# Antibody Fv variants against the Pam3 plug gp18 domain

The target was the cyanophage baseplate Pam3 plug gp18 domain-containing protein from Acetobacteraceae.

Target sequence: MIYSIPLDALPSQETSCTLSGQACRFWVRQLATGLYIDVWVNQNAIVSGCLCRNNVDILQNPASPLPGTLMVVDQQGAQDPDYTGLGDRYLLIYTERSS

Starting Fv, numbered sequentially along each chain: VH: EVQLVESGGGLVQPGGSLRLSCAASGFTFSNSWMNWVRQAPGKGLEWVGEIKSKANGGTTHYAESVKGRFTISRDDSKNSLYLQMNSLKTEDTAVYYCARNKGLIRLDGGSKGTFDPWGQGTTVTVSS VL: DIVMTQTPLSLSVTPGQPASISCKSSQSLLLDDGHTNLNWVLQKPGQSPQRLIQEVSNRDSGVPDRFSGSGSGTDFTLKISRVEAEDVGVYYCMQMVSPPTFGQGTKLEIK

Predicted starting complex, target first:
Amino acid sequence: MIYSIPLDALPSQETSCTLSGQACRFWVRQLATGLYIDVWVNQNAIVSGCLCRNNVDILQNPASPLPGTLMVVDQQGAQDPDYTGLGDRYLLIYTERSS
Amino acid sequence: EVQLVESGGGLVQPGGSLRLSCAASGFTFSNSWMNWVRQAPGKGLEWVGEIKSKANGGTTHYAESVKGRFTISRDDSKNSLYLQMNSLKTEDTAVYYCARNKGLIRLDGGSKGTFDPWGQGTTVTVSS
Amino acid sequence: DIVMTQTPLSLSVTPGQPASISCKSSQSLLLDDGHTNLNWVLQKPGQSPQRLIQEVSNRDSGVPDRFSGSGSGTDFTLKISRVEAEDVGVYYCMQMVSPPTFGQGTKLEIK
């Protein structure tokens, strides 16, 4: 399954959803150097202060508690995301790994 | 700031018509599915209808209680949602809220989220 | 349409004590992908509704961790571990598996 996690075009936001049966929380914020994300799964921090690069897996670790990839993807090109395009040009995409 | 602001409420006689507006800001309105929900005085929440984004066909769906009398439309260039209410009845008296459908979206068009945010509401009174 | 039934419809709680609200649906809210579309909404006195919990247990940003949601299938519960004065209002469960429907609401008051 492939899901889009909804984000608004805000310089800082938190959102939650269930991915692969697990409670996830995200903090997405714009800094001078780019867009950054923190990820919690079942209240445990698994990613802290990750720079969002276009089409680069945020989870990066095969032993992560989520069986899938999490990426911000530019729908119009190959630019790294900024907050003004969130929810339209830049989508946060979870791709669940089939087994 | 993500915001929805309703307007156009008022007093109208049974059989009359009224058009409500909802102005959106702080998010990409054109990608959002939008809804109307109402609350009669002292009563609970009742869904009125939805309109999907243009990318999802722009189709509308209505509660049976309003089907054929109410029409939902949108103008993405103005970030605006509308509710045209015709043949109004006294039981249509309520506070009307617009609400954005926000949640996890399957790319195959599966399950949707729930309402966030809600507007402040606009009051419609249908009385002789 | 899926009927959502809440109990109790009214609840009077001493500050600091727990509260529990039940919501039952006439059909399963479990979807093909394992997601369950059961959500909780709070309407504080004189205010518009606001989302509290989505997908059974996912608290919105700014919702205190004293709020918790649980359940599966057709039976769901919202719990408040320690009720505070700011928690007063009407709580609704709702679903969007089919045309959206709400429970009747549970009015929470401080006694």
């Amino acid at each position: 399954m492939i899901y889009s996690i909804p984000l608004d075009a805000l310089p800082s936001q938190e959102t939650s959803c269930t991915l692969s049966g697990q409670a996830c929380r995200f903090w997405v914020r714009q800094l001078a150097t780019g867009l950054y994300i923190d990820v919690w799964v079942n209240q445990n921090a698994i990613v802290s202060g990750c720079l969002c690069r276009n089409n680069v897996d945020i989870l990066q670790n095969p032993a992560s508690p989520l069986p899938g990839t999490l990426m911000v993807v530019d729908q119009q090109g190959a630019q790294d995301p900024d907050y003004t395009g969130l929810g339209d040009r830049y989508l946060l995409i979870y791709t669940e790994r089939s087994s | 700031e993500v915001q929805l602001v309703e307007s156009g409420g008022g007093l109208v006689q049974p059989g009359g018509s009224l058009r409500l507006s909802c102005a959106a800001s702080g998010f990409t309105f054109s990608n959002s599915w939008m809804n109307w929900v109402r609350q009669a005085p002292g009563k609970g929440l009742e869904w009125v209808g939805e309109i999907k984004s243009k990318a999802n066909g722009g189709t509308t769906h209505y509660a049976e209680s309003v089907k054929g009398r109410f029409t939902i439309s949108r103008d993405d260039s103005k970030n605006s949602l509308y509710l045209q209410m015709n043949s109004l009845k006294t039981e249509d008296t309520a506070v009307y809220y617009c609400a954005r459908n926000k949640g996890l979206i399957r790319l195959d068009g599966g399950s949707k989220g729930t309402f966030d945010p809600w507007g402040q509401g606009t009051t419609v009174t249908v009385s002789s | 349409d899926i009927v959502m039934t809440q109990t109790p419809l009214s609840l009077s709680v001493t500050p600091g004590q727990p509260a529990s609200i039940s919501c039952k649906s006439s059909q399963s809210l479990l979807l093909d992908d394992g997601h369950t579309n059961l959500n909780w909404v709070l309407q504080k006195p004189g205010q518009s509704p606001q989302r509290l919990i989505q997908e059974v247990s996912n608290r919105d940003s700014g919702v205190p961790d004293r709020f918790s949601g649980s359940g599966s299938g057709t039976d769901f519960t919202l719990k408040i571990s320690r009720v505070e004065a700011e928690d007063v209002g009407v709580y609704y469960c709702m679903q969007m598996v089919s045309p959206p429907t709400f429970g009747q609401g549970t009015k929470l008051e401080i006694k």

All structures and outcomes were computational predictions, and none was tested experimentally.

## The VL framework and CDR-H3

Predicted affinity for the VL p.Gln54Tyr candidate fell sharply relative to the starting design. The framework glutamine had only grazed target Ser16, and with tyrosine the complex could not be modelled reliably. The larger ring may have been hard to accommodate, although so light a contact did not explain the size of the loss.

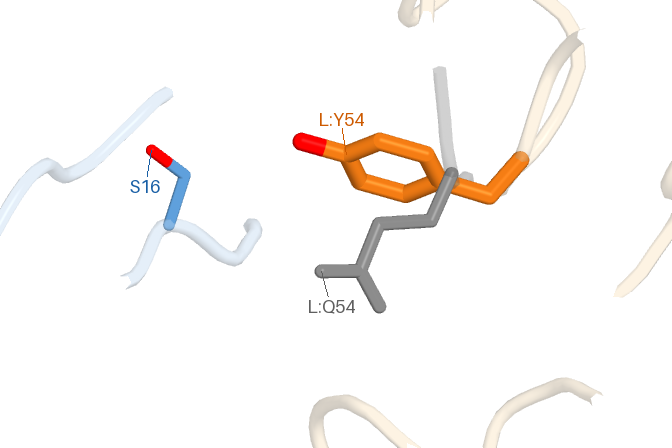
VL p.Gln54Tyr beside target Ser16, with the old side chain in gray, the new one in orange and the target residue in blue. Only one of the repeated predictions is pictured each time, with dashes for its possible hydrogen bonds; the description keeps to bonds found in a majority of the models.

When VH p.Ala55Leu/p.Leu104Pro was introduced, the predicted complex was weaker. VH Ala55 in CDR-H2 had made no lasting contact, whereas VH Leu104 in CDR-H3 had rested against target Tyr3, Ile5 and Leu19. No dependable binding mode emerged. Proline plausibly gave up that hydrophobic packing and constrained the loop, but its effect was not isolated.

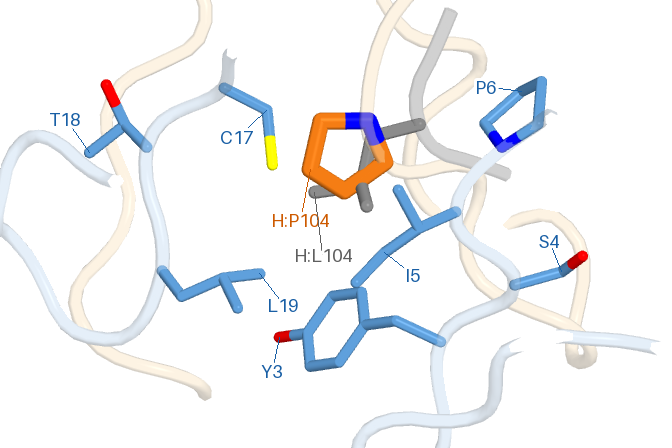
VH p.Leu104Pro with target Tyr3 to Pro6 and Cys17 to Leu19.

The binding prediction for VH p.Lys102Thr/VL p.Met96Leu was a large loss. VH Lys102 in CDR-H3 had lain against target Pro6 and formed a salt bridge with target Asp8, while VL Met96 in CDR-L3 had no persistent contact. The candidate's placement was too uncertain to show new contacts, and the loss could not be assigned to either replacement. The starting design remained the running best.

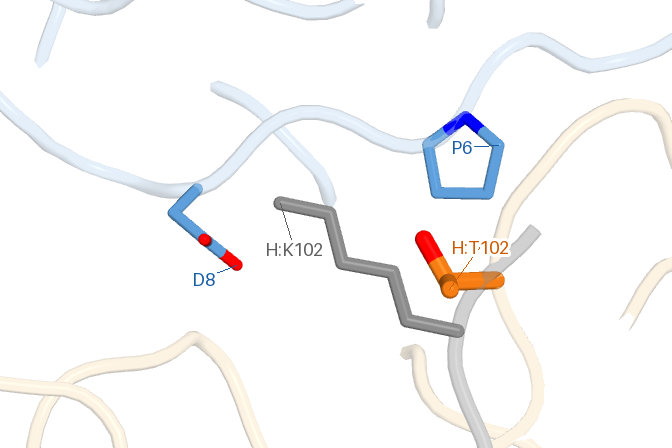
VH p.Lys102Thr with target Pro6 and Asp8.

As a variant of the running best, VH p.Leu107Tyr/p.Lys112Arg was predicted to be a stronger binder. Like the leucine before it, VH Tyr107 leaned on target Ile2 and shared a main-chain hydrogen bond with it. Neither lysine nor arginine at VH 112 engaged the target steadily, but VH Leu104 gained contact with target Cys17, suggesting that CDR-H3 had settled more closely. Both replacements were carried forward.

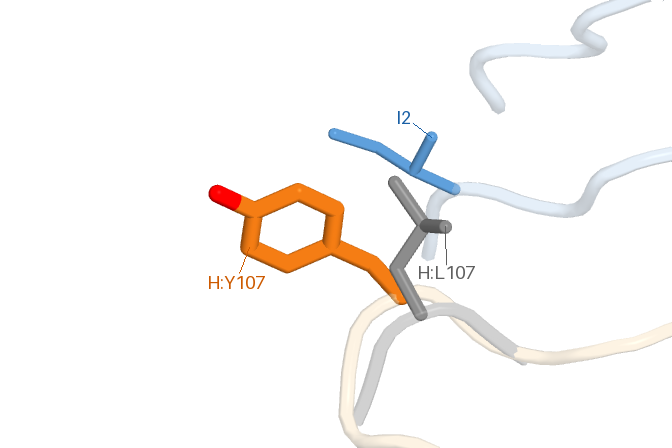
VH p.Leu107Tyr beside target Ile2.

The VH p.Lys102Thr/p.Gly113Ala candidate looked like a large step backward in predicted binding. Threonine could not reproduce the lysine's salt bridge to target Asp8, and VH Gly113, also in CDR-H3, had made no regular contact. Without a reliable model of the new complex, the cause remained unresolved, and the pair was set aside.

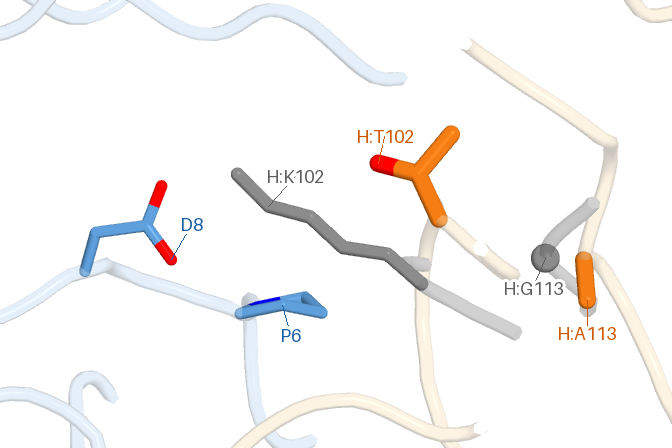
VH p.Lys102Thr/p.Gly113Ala with target Pro6 and Asp8.

## CDR-L1 and the VH loops

With VH p.Lys102Thr/VL p.Leu31Asp, computed binding came out far stronger than for the running best. VH Thr102 lost the salt bridge and only brushed target Pro6, and VL 31 in CDR-L1 had no stable contact before or after. Elsewhere, VH Thr28 in CDR-H1 left target Asp88 to lie against target Asp8, hydrogen bonding to it through its own backbone and also bonding to the backbone of target Ala9. VH Val2 lost contact with target Asp8, and VH Asn31 lost its hydrogen bond to target Asp88.

This candidate became the running best. The salt bridge was evidently dispensable here, and because VH p.Lys102Thr had fared badly with other partners, the gain probably depended on VL Asp31 or on the combination.

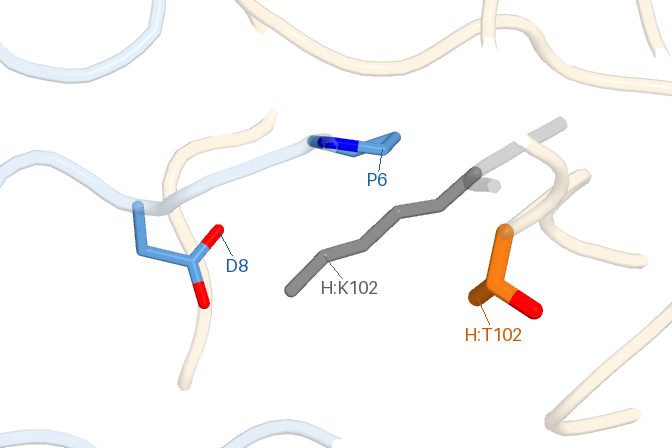
VH p.Lys102Thr near target Pro6 and Asp8.

Predicted affinity for VH p.Asp108Thr/VL p.Asp33Ser dropped steeply. VH Asp108 had scarcely reached target Met1, but VL Asp33 had sat against target Met1 and Tyr3 and hydrogen bonded to the latter. The candidate had no well-defined binding mode. Serine, shorter and uncharged, may have been a poor substitute for that carboxylate, though either replacement could have contributed.

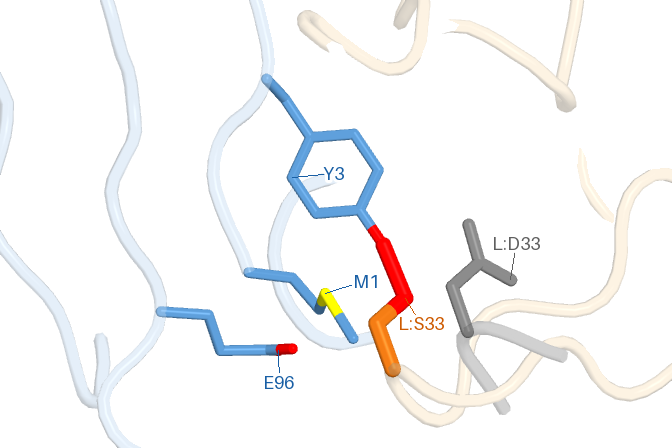
VL p.Asp33Ser with target Met1, Tyr3 and Glu96.

When VH p.Thr28Ser was introduced, the modelled complex was much weaker. The Fv shifted, and serine lay against target Asp88 instead of holding target Asp8 and Ala9. VH Asn31 traded its contacts with target Leu7, Leu86 and Gly87 for a hydrogen bond to target Asp88. VH Val2 again touched target Asp8, and VH Arg100 formed a salt bridge with it, much as in the starting design. Since serine retains the hydroxyl, threonine's methyl branch probably helped to hold the more favorable arrangement.

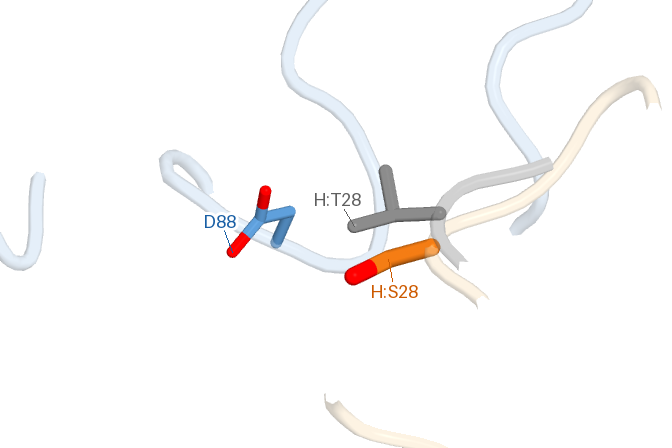
VH p.Thr28Ser with target Asp88, the old binder superposed on the new pose.

The binding prediction for VH p.Ala55His/p.Arg106Gln was a heavy loss. VH His55 hydrogen bonded to target Asp88, which alanine had hardly touched, and VH Gln106 kept arginine's contact with target Tyr3. These contacts did not explain the result. Arginine's charge or reach may have mattered, but it was not tested separately.

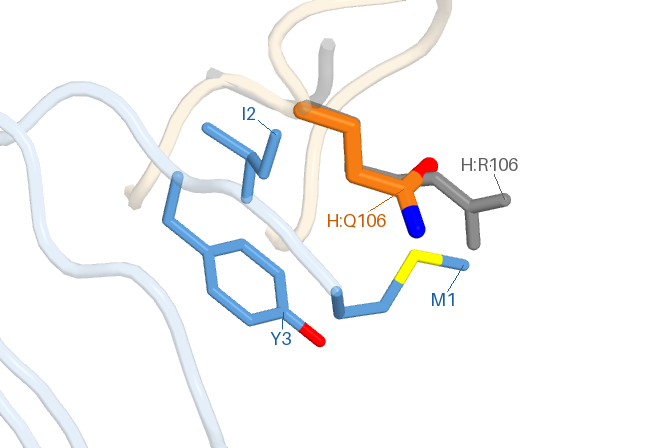
VH p.Arg106Gln with target Met1, Ile2 and Tyr3.

As a variant of the running best, VL p.His35Arg was predicted to be a far weaker binder. The CDR-L1 histidine had fitted against target Ser20 and hydrogen bonded to target Glu96. Although arginine can pair with glutamate, no trustworthy complex was obtained, suggesting that the site suited a compact ring better than a long, charged chain.

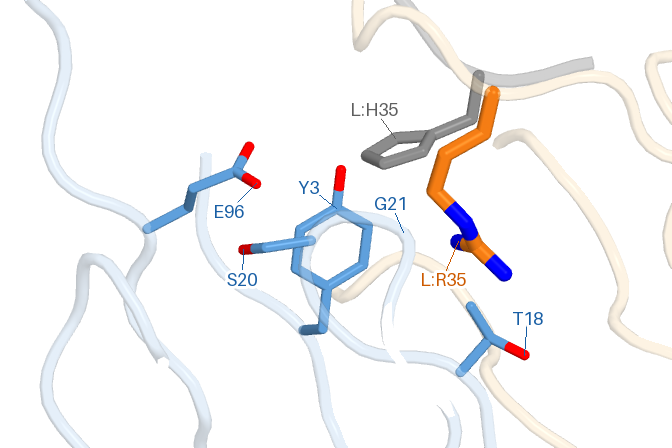
VL p.His35Arg with target Tyr3, Thr18, Ser20, Gly21 and Glu96.

## CDR-H3 along the target's N-terminal strand

The VH p.Tyr107Phe/p.Asp108Glu candidate looked like a major setback in predicted binding. VH Phe107 preserved both the packing and the main-chain hydrogen bond with target Ile2, while VH Glu108 lost only a marginal contact with target Met1. Such small differences did not account for the loss, and the missing hydroxyl could not be separated from the longer acid.

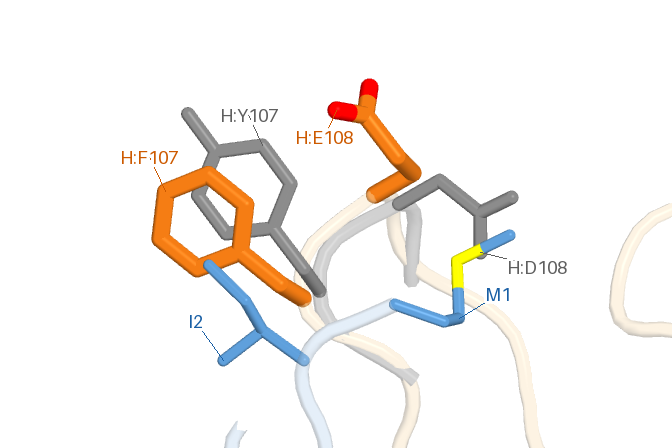
VH p.Tyr107Phe/p.Asp108Glu with target Met1 and Ile2.

With VH p.Leu104Ile/p.Ile105Thr, computed binding came out much weaker than for the running best. VH Ile104 still met target Tyr3 and Cys17 but no longer reached target Ile5 or Leu19. VH Thr105 kept the main-chain hydrogen bond to target Ser4 and lost the packing against target Pro6. Branching nearer the backbone at one position and a smaller, polar side chain at the next probably left this hydrophobic surface less well covered.

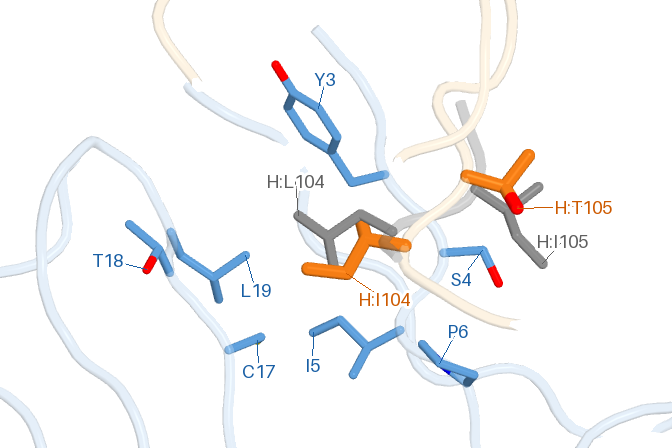
VH p.Leu104Ile/p.Ile105Thr with target Tyr3 to Pro6 and Cys17 to Leu19.

## CDR-H1, the flanks of CDR-H3 and CDR-L1

Predicted affinity for VH p.Thr28Asn/p.Arg100Asn went down greatly. VH Thr28 had bonded to target Asp8 and Ala9, whereas VH Arg100 only skimmed target Asp8 in the running best. The candidate could not be positioned with confidence. Its loss was consistent with a preference for threonine at VH 28, although the second replacement may also have mattered.

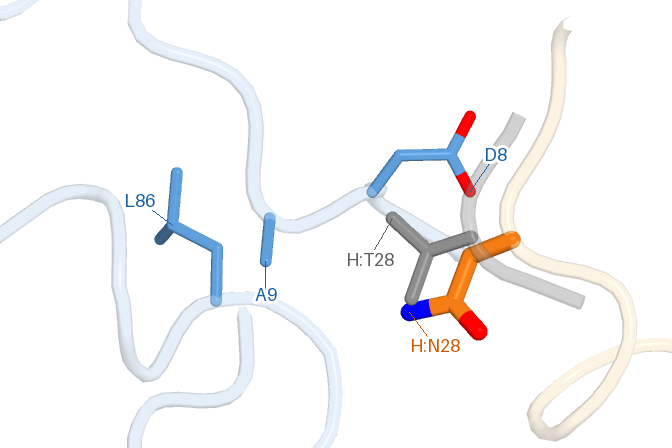
VH p.Thr28Asn with target Asp8, Ala9 and Leu86.

When VH p.Gly113Ala was introduced alone, the predicted complex was tighter. Neither glycine nor alanine contacted the target consistently, so the benefit was presumably indirect, perhaps through a less flexible CDR-H3. The candidate became the running best. It differed from the unsuccessful VH p.Lys102Thr/p.Gly113Ala candidate only in carrying VL Asp31, which showed that this residue mattered in that background despite lacking a steady contact.

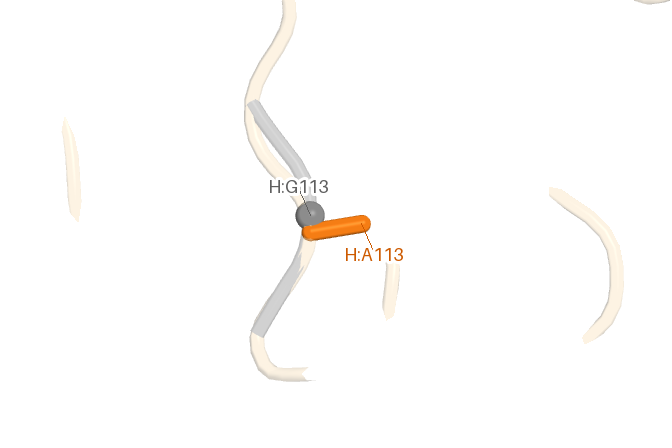
VH p.Gly113Ala, with no target residue near enough to be drawn.

The binding prediction for VH p.Thr102Leu/VL p.Asp33Glu was a large loss. VH Leu102, like threonine, only grazed target Pro6. VL Glu33 retained the contact with target Met1 and the hydrogen bond to target Tyr3, and VL Glu55 gained contact with target Thr18. The contacts offered no explanation for the decline.

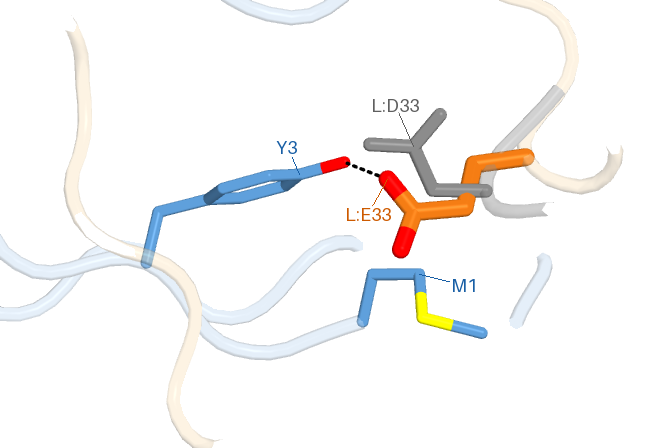
VL p.Asp33Glu with target Met1 and Tyr3.

As a variant of the running best, VH p.Phe27Val/p.Asn31Trp was predicted to bind far more weakly. VH Phe27 had only lightly touched target Asp8, while VH Asn31 had hydrogen bonded to the backbone of target Leu7 and Leu86 and nestled against target Gly87. No reliable complex resulted. Tryptophan was probably too bulky for that polar niche, and valine may have given CDR-H1 less internal support.

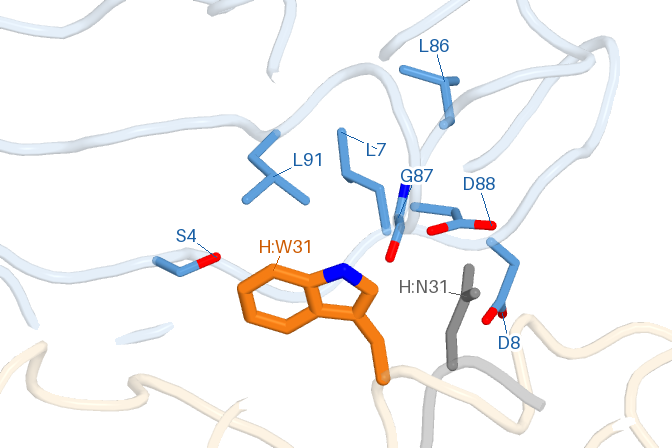
VH p.Asn31Trp with target Ser4, Leu7, Asp8, Leu86 to Asp88 and Leu91.

## The interface as a whole

The best design combined VH p.Lys102Thr/p.Leu107Tyr/p.Lys112Arg/p.Gly113Ala with VL p.Leu31Asp. It was predicted to bind far better than the starting design, and its interface was modelled with confidence.

Final Fv: VH: EVQLVESGGGLVQPGGSLRLSCAASGFTFSNSWMNWVRQAPGKGLEWVGEIKSKANGGTTHYAESVKGRFTISRDDSKNSLYLQMNSLKTEDTAVYYCARNTGLIRYDGGSRATFDPWGQGTTVTVSS VL: DIVMTQTPLSLSVTPGQPASISCKSSQSLLDDDGHTNLNWVLQKPGQSPQRLIQEVSNRDSGVPDRFSGSGSGTDFTLKISRVEAEDVGVYYCMQMVSPPTFGQGTKLEIK

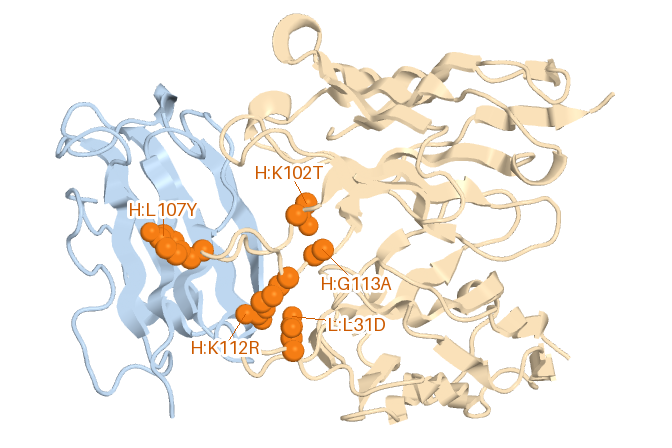
The final complex, with the target in pale blue, the binder in pale orange and side chains differing from the start as orange spheres.

The predictions favored a CDR-H3 paired with the target's N-terminal strand, with main-chain hydrogen bonds from VH Ile105 to target Ser4 and from VH Tyr107 to target Ile2. Leucine at VH 104 had the shape to span target Tyr3, Ile5, Cys17 and Leu19. VH Arg106 lay against target Met1 and Tyr3, and in the final model VH Arg112 also reached that tyrosine.

Around this core, the predictions favored compact polar side chains. In VH, these were Thr28 at target Asp8 and Ala9, and Asn31 at the backbone of target Leu7 and Leu86. In VL, Asp33, His35 and Asn58 hydrogen bonded to target Tyr3, Glu96 and Thr18, respectively. Alongside VH Thr102, both VL Asp31 and VH Ala113 helped without persistent contacts of their own.

The clearest replacements to avoid were serine at VH 28, arginine at VL 35 and tyrosine at VL 54, each unfavorable alone. Pairs that altered VH Asn31, Leu104, Arg106 or Asp108, or VL Asp33, also lowered predicted affinity, with individual responsibility unresolved. An added hydrogen bond or salt bridge did not ensure a gain, and the predictions instead appeared to favor close hydrophobic fit at the strand, flanked by well-placed polar groups.